The target is Protein C12orf4 from Pleocyemata.

Target sequence: MYHSLVHSPTVVPLLGLEHSFASTMSSLVAQREHALREISERQTQEMSSTVSKVGVHLTDDDVNNLAAQHLEDSQLLEVQWDSTISVLRENQKREFKTFVEESFAGREVTTPVTPK

Starting nanobody, numbered sequentially along the chain: QVQLVESGGGSVQAGGSLRLSCAASGNSYLLYAVGWFRQGPGKEREGVASILTPISLTYYTDSVKGRFTISQDNAKNTIYLQMNSLKPEDTAMYFCAGLIKPSDDYLDPSNYAYWGRGTQVTVSS

All structures and binding effects here, however plausible, are computed rather than measured.

The first variant, L30→K + I55→Y, underperforms the starting nanobody in silico by a wide margin. Binder L30 lies against target D73 and L77, and binder I55 against target L28, T84 and V87. The variant has no reliable pose; the added charge, the bulkier ring or both may disrupt this packing.

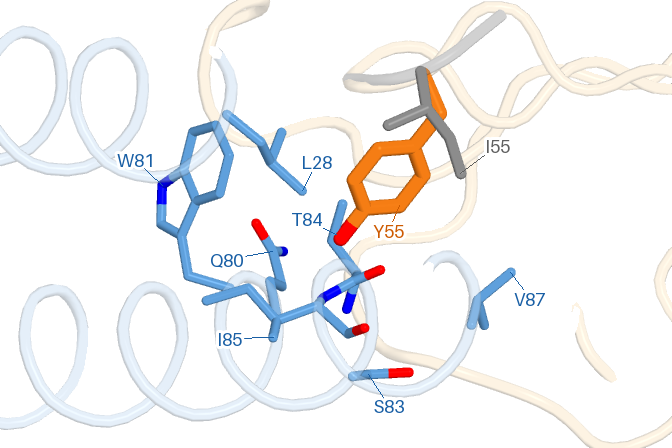
I55→Y overlaid on the earlier pose near target L28, T84 and V87, with the old side chain gray, the new one orange and target residues blue. In every panel, a dashed line is a polar contact in that particular model; the text counts only contacts that most of the models share.

Y32→V + I100→V is predicted to be strongly deleterious. Binder Y32 rests on target Q80 and hydrogen-bonds to target S83 and T84, while binder I100 touches target L76 and bonds through its backbone to target Q80. No dependable complex emerges, perhaps because valine shortens both side chains and removes the tyrosine hydroxyl.

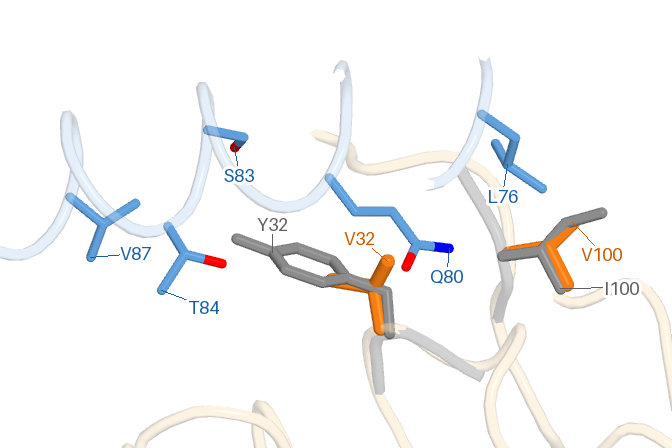
Y32→V + I100→V overlaid on the earlier pose beside target L76, Q80, S83 and T84.

P54→M + L99→F is predicted to be neutral and is not kept. Methionine preserves the proline's contacts with target W81 and T84 and adds target Q80; binder position 99 makes no consistent contact either way. Binder Y32 and L52 gain packing, but Y32 loses its hydrogen bonds, so gains and losses may cancel.

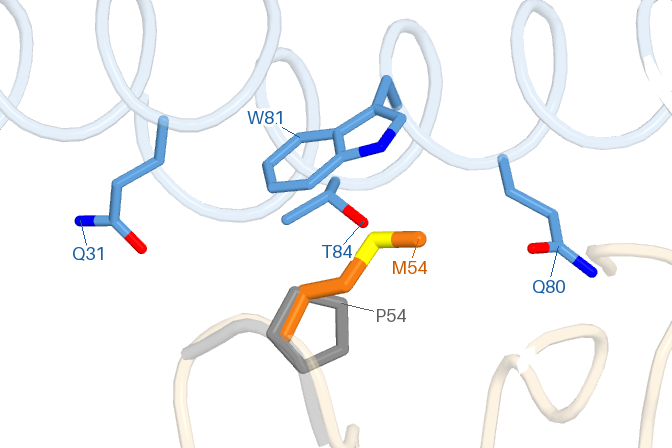
P54→M beside target Q31, Q80, W81 and T84.

For L57→N + P102→L, the computed effect is highly unfavorable. Binder L57 only grazes target V87 and N91, whereas binder P102 sits against target V79, Q80 and S83. Losing that compact, rigid ring is a plausible cause, but the variant cannot be placed reliably and neither substitution is isolated.

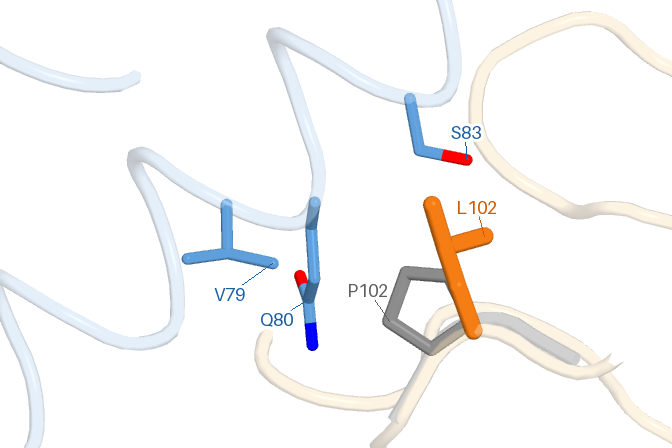
P102→L overlaid on the earlier pose against target V79, Q80 and S83.

Y32→H + L52→R greatly underperforms in silico, leaving the pose uncertain. Histidine may not reach the hydrogen bonds that tyrosine makes to target S83 and T84. Binder L52 has no stable contact to lose, but arginine could bring unwelcome bulk and charge near target V87.

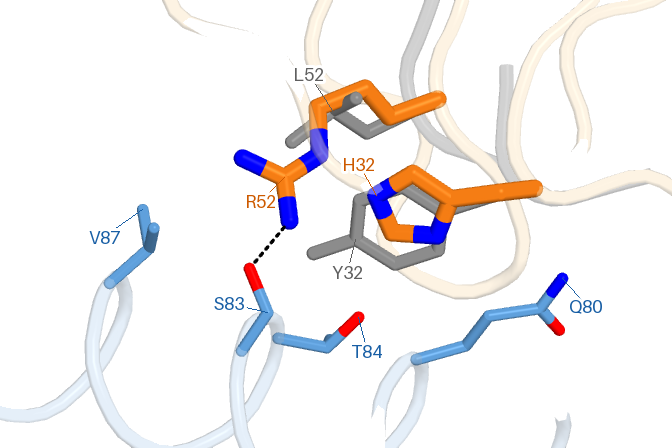
Y32→H + L52→R with target Q80, S83, T84 and V87.

L30→H + P102→S is computed to be very unfavorable. The original leucine covers target D73 and L77, and the proline meets target V79, Q80 and S83. Both replacements are more polar and may suit this helical surface less well, though there is no trustworthy pose to confirm it.

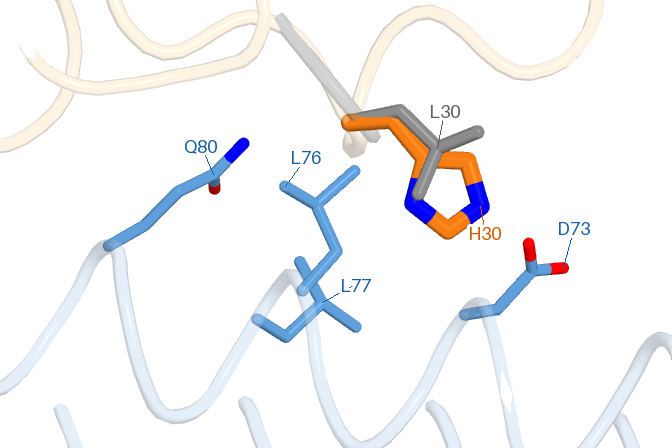
L30→H overlaid on the earlier pose near target D73, L76, L77 and Q80.

T58→P + S103→P outperforms the starting design in silico and becomes the running best. Neither position holds a lasting target contact before or after. Elsewhere, binder Y32 gains packing with target S83, binder L52 with target V87 and binder I55 with target L88, while Y32 gives up its hydrogen bonds to target T84. Proline restricts the backbone, so one or both substitutions may help by shaping their loops, CDR2 and CDR3.

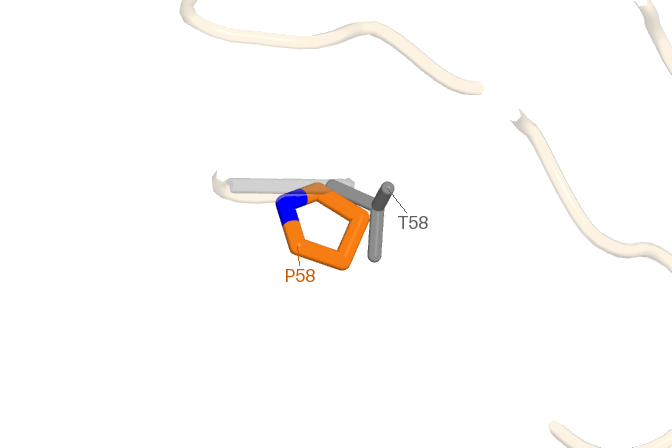
T58→P, with no target residue close enough to be drawn.

On this new background, L30→G + I55→R is predicted to be severely deleterious. Glycine removes the side chain that meets target D73 and L77, and arginine puts a charge where isoleucine nestles among target L28, T84 and L88. Either could explain why no convincing pose is found.

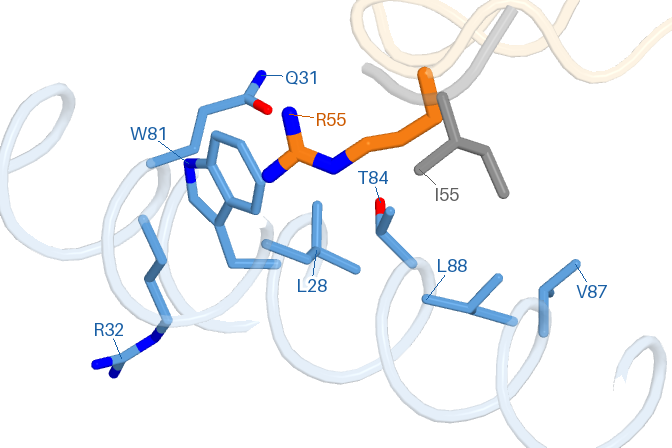
I55→R overlaid on the earlier pose among target L28, T84, V87 and L88.

In silico, Y29→E + L52→Y falls far below the running best. Binder Y29 leans on target I39 and R42, and binder L52 now touches target V87. Glutamate might pair with the arginine but lacks the ring's broad surface, and tyrosine at binder position 52 may be too large. With the pose unresolved, both remain inferences.

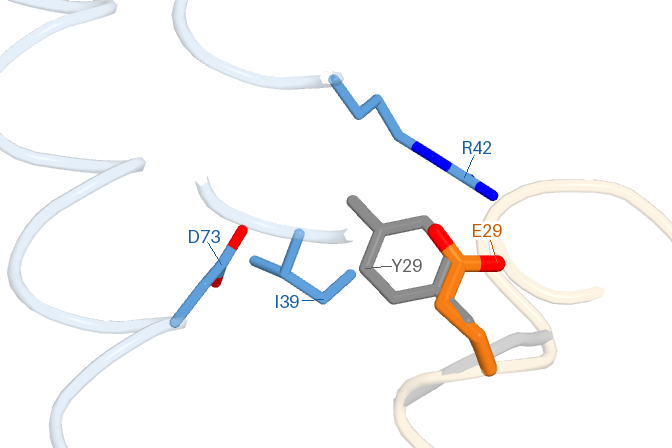
Y29→E overlaid on the earlier pose near target I39, R42 and D73.

Y32→F + L57→Y is computed to be unfavorable. Phenylalanine retains the packing against target Q80 and S83 but loses the hydrogen bond to S83, and binder L30 comes away from target L77. Binder Y57 settles against target V87 and N91 and hydrogen-bonds to target R94, and binder Y29 gains a bond to target R42. These additions apparently fail to make up for the losses.

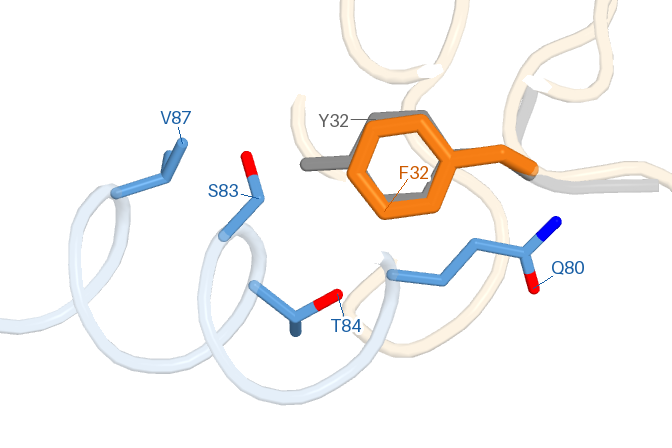
Y32→F beside target Q80, S83, T84 and V87.

A strongly deleterious effect is predicted for Y29→E + I100→F. The nanobody shifts, and neither new residue engages the target consistently. Gone are the tyrosine's contacts with target I39 and R42, and the isoleucine's packing with target L76 and backbone bond to target Q80. Binder L30 also leaves target D73 and L77, suggesting that these contacts depend on one another.

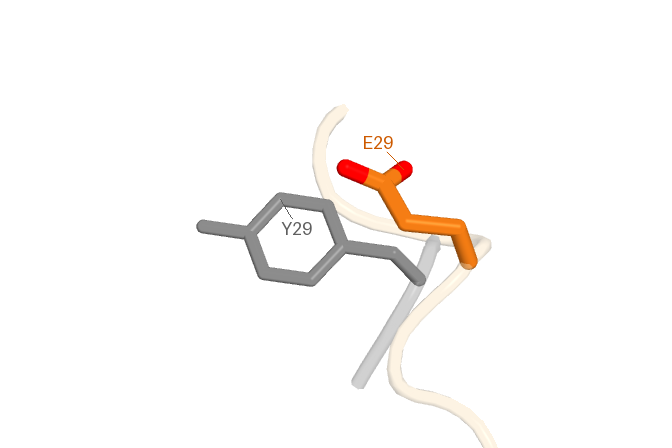
Y29→E with the old binder overlaid on the new pose and no target residue near enough to be drawn.

Y29→Q + L57→Y heavily underperforms in silico. Binder Y57 again meets target V87 and N91, but glutamine fails to hold target I39 and R42, and binder L30 loses its packing. Binder Y32 trades packing with target S83 for a bond to the backbone of target T84. Since an uncharged replacement also loses contact, the ring of binder Y29 probably matters, although Y57 may share the blame.

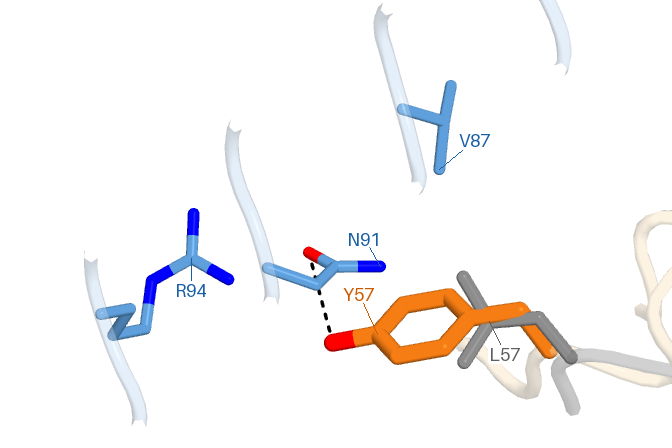
L57→Y beside target V87, N91 and R94.

L57→E + K101→T comes out neutral in the prediction and is not carried forward. Glutamate exchanges leucine's faint contact with target V87 and N91 for a hydrogen bond to N91. Threonine, like lysine, merely brushes target L76. Both positions seem peripheral enough to accept a change of charge.

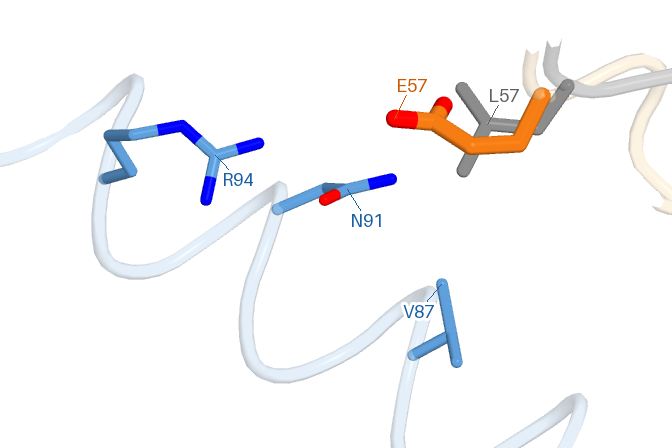
L57→E beside target V87, N91 and R94.

P54→R + I55→L is predicted to be beneficial, and both substitutions join the running best. Arginine keeps the proline's packing with target W81 and T84, lacks its backbone bond to target Q31, and adds both packing and a hydrogen bond with target Q80. Leucine holds target L28, T84 and L88 and also reaches target V87. A long chain with a polar tip may suit the tryptophan and glutamine, while leucine's branching may better fit the hydrophobic patch beside them. Neither can be credited alone.

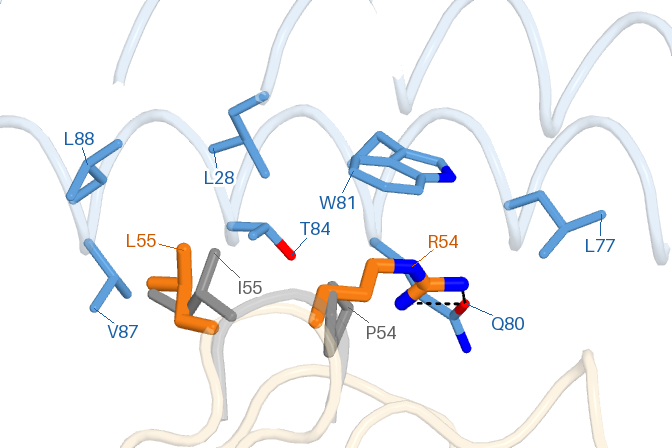
P54→R + I55→L among target L28, Q80, W81, T84, V87 and L88.

Y32→F + L55→Y is computed to be sharply unfavorable and yields no credible pose. Phenylalanine lacks the hydroxyl that bonds to target S83, and tyrosine may overfill the space leucine occupies among target L28, T84, V87 and L88. Crowding would also fit the earlier result with tyrosine there.

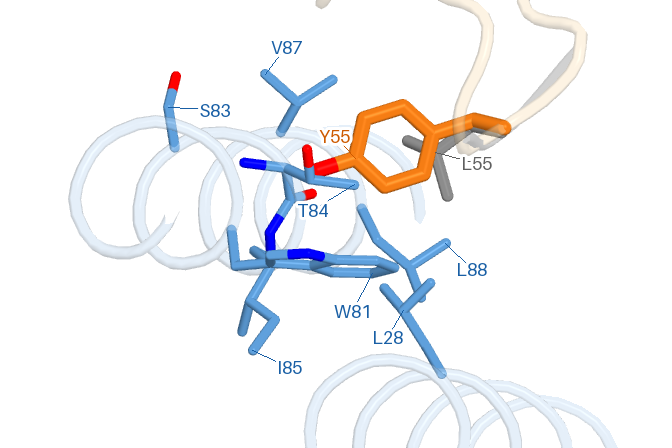
L55→Y overlaid on the earlier pose near target L28, T84, V87 and L88.

L55→G + L57→N underperforms the running best in silico. Glycine gives up leucine's packing and only skims target L28 and T84, and binder R54 loses contact with target T84. Asparagine rests against target V87 and hydrogen-bonds to target N91, which seems too little to compensate for the vacated hydrophobic patch.

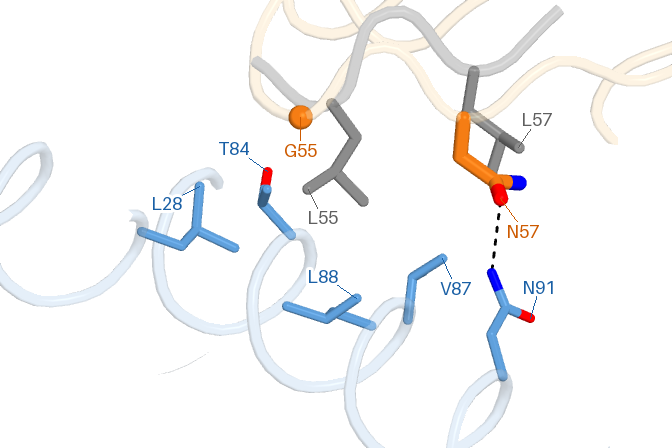
L55→G + L57→N with target L28, T84, V87, L88 and N91.

The best design overall carries P54→R + I55→L + T58→P + S103→P. It far outperforms the starting nanobody in silico, and its interface is predicted with confidence.

Final sequence: QVQLVESGGGSVQAGGSLRLSCAASGNSYLLYAVGWFRQGPGKEREGVASILTRLSLPYYTDSVKGRFTISQDNAKNTIYLQMNSLKPEDTAMYFCAGLIKPPDDYLDPSNYAYWGRGTQVTVSS

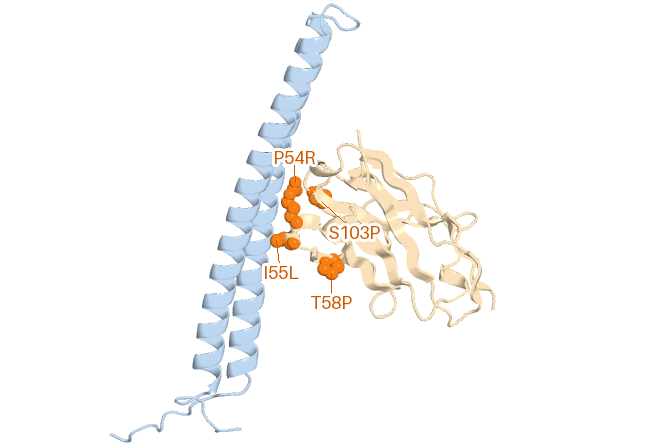
The final complex, with the target pale blue, the binder pale orange and the side chains that differ from the start as orange spheres.

The predictions favor a binder that covers the target's helical face from D73 to L88 and surrounds target Q80 with hydrogen bonds, here from binder R54 and the backbones of binder L30 and I100. In CDR1, they favor an aromatic ring at 29 for target I39 and R42, leucine at 30 for target D73 and L77, and tyrosine at 32 for target S83. In CDR2, they favor leucine at 52 for target V87, arginine at 54 across target Q80 and W81, and a medium aliphatic side chain at 55 for target L28, V87 and L88. In CDR3, they favor isoleucine at 100 for target L76 and proline at 102 for target V79, Q80 and S83. The proline pair at binder 58 and 103 appears to help indirectly.

Because all substitutions come in pairs, each of these preferences is an inference. The computed results argue against polar replacements at binder 29, 30 and 102, loss of the hydroxyl at 32, resizing at 100, larger residues at 52, and a ring, a positive charge or glycine at 55. Extra contacts from binder 57 to target N91 or R94 never accompany a predicted gain, so the modelled priority is to preserve the central packing.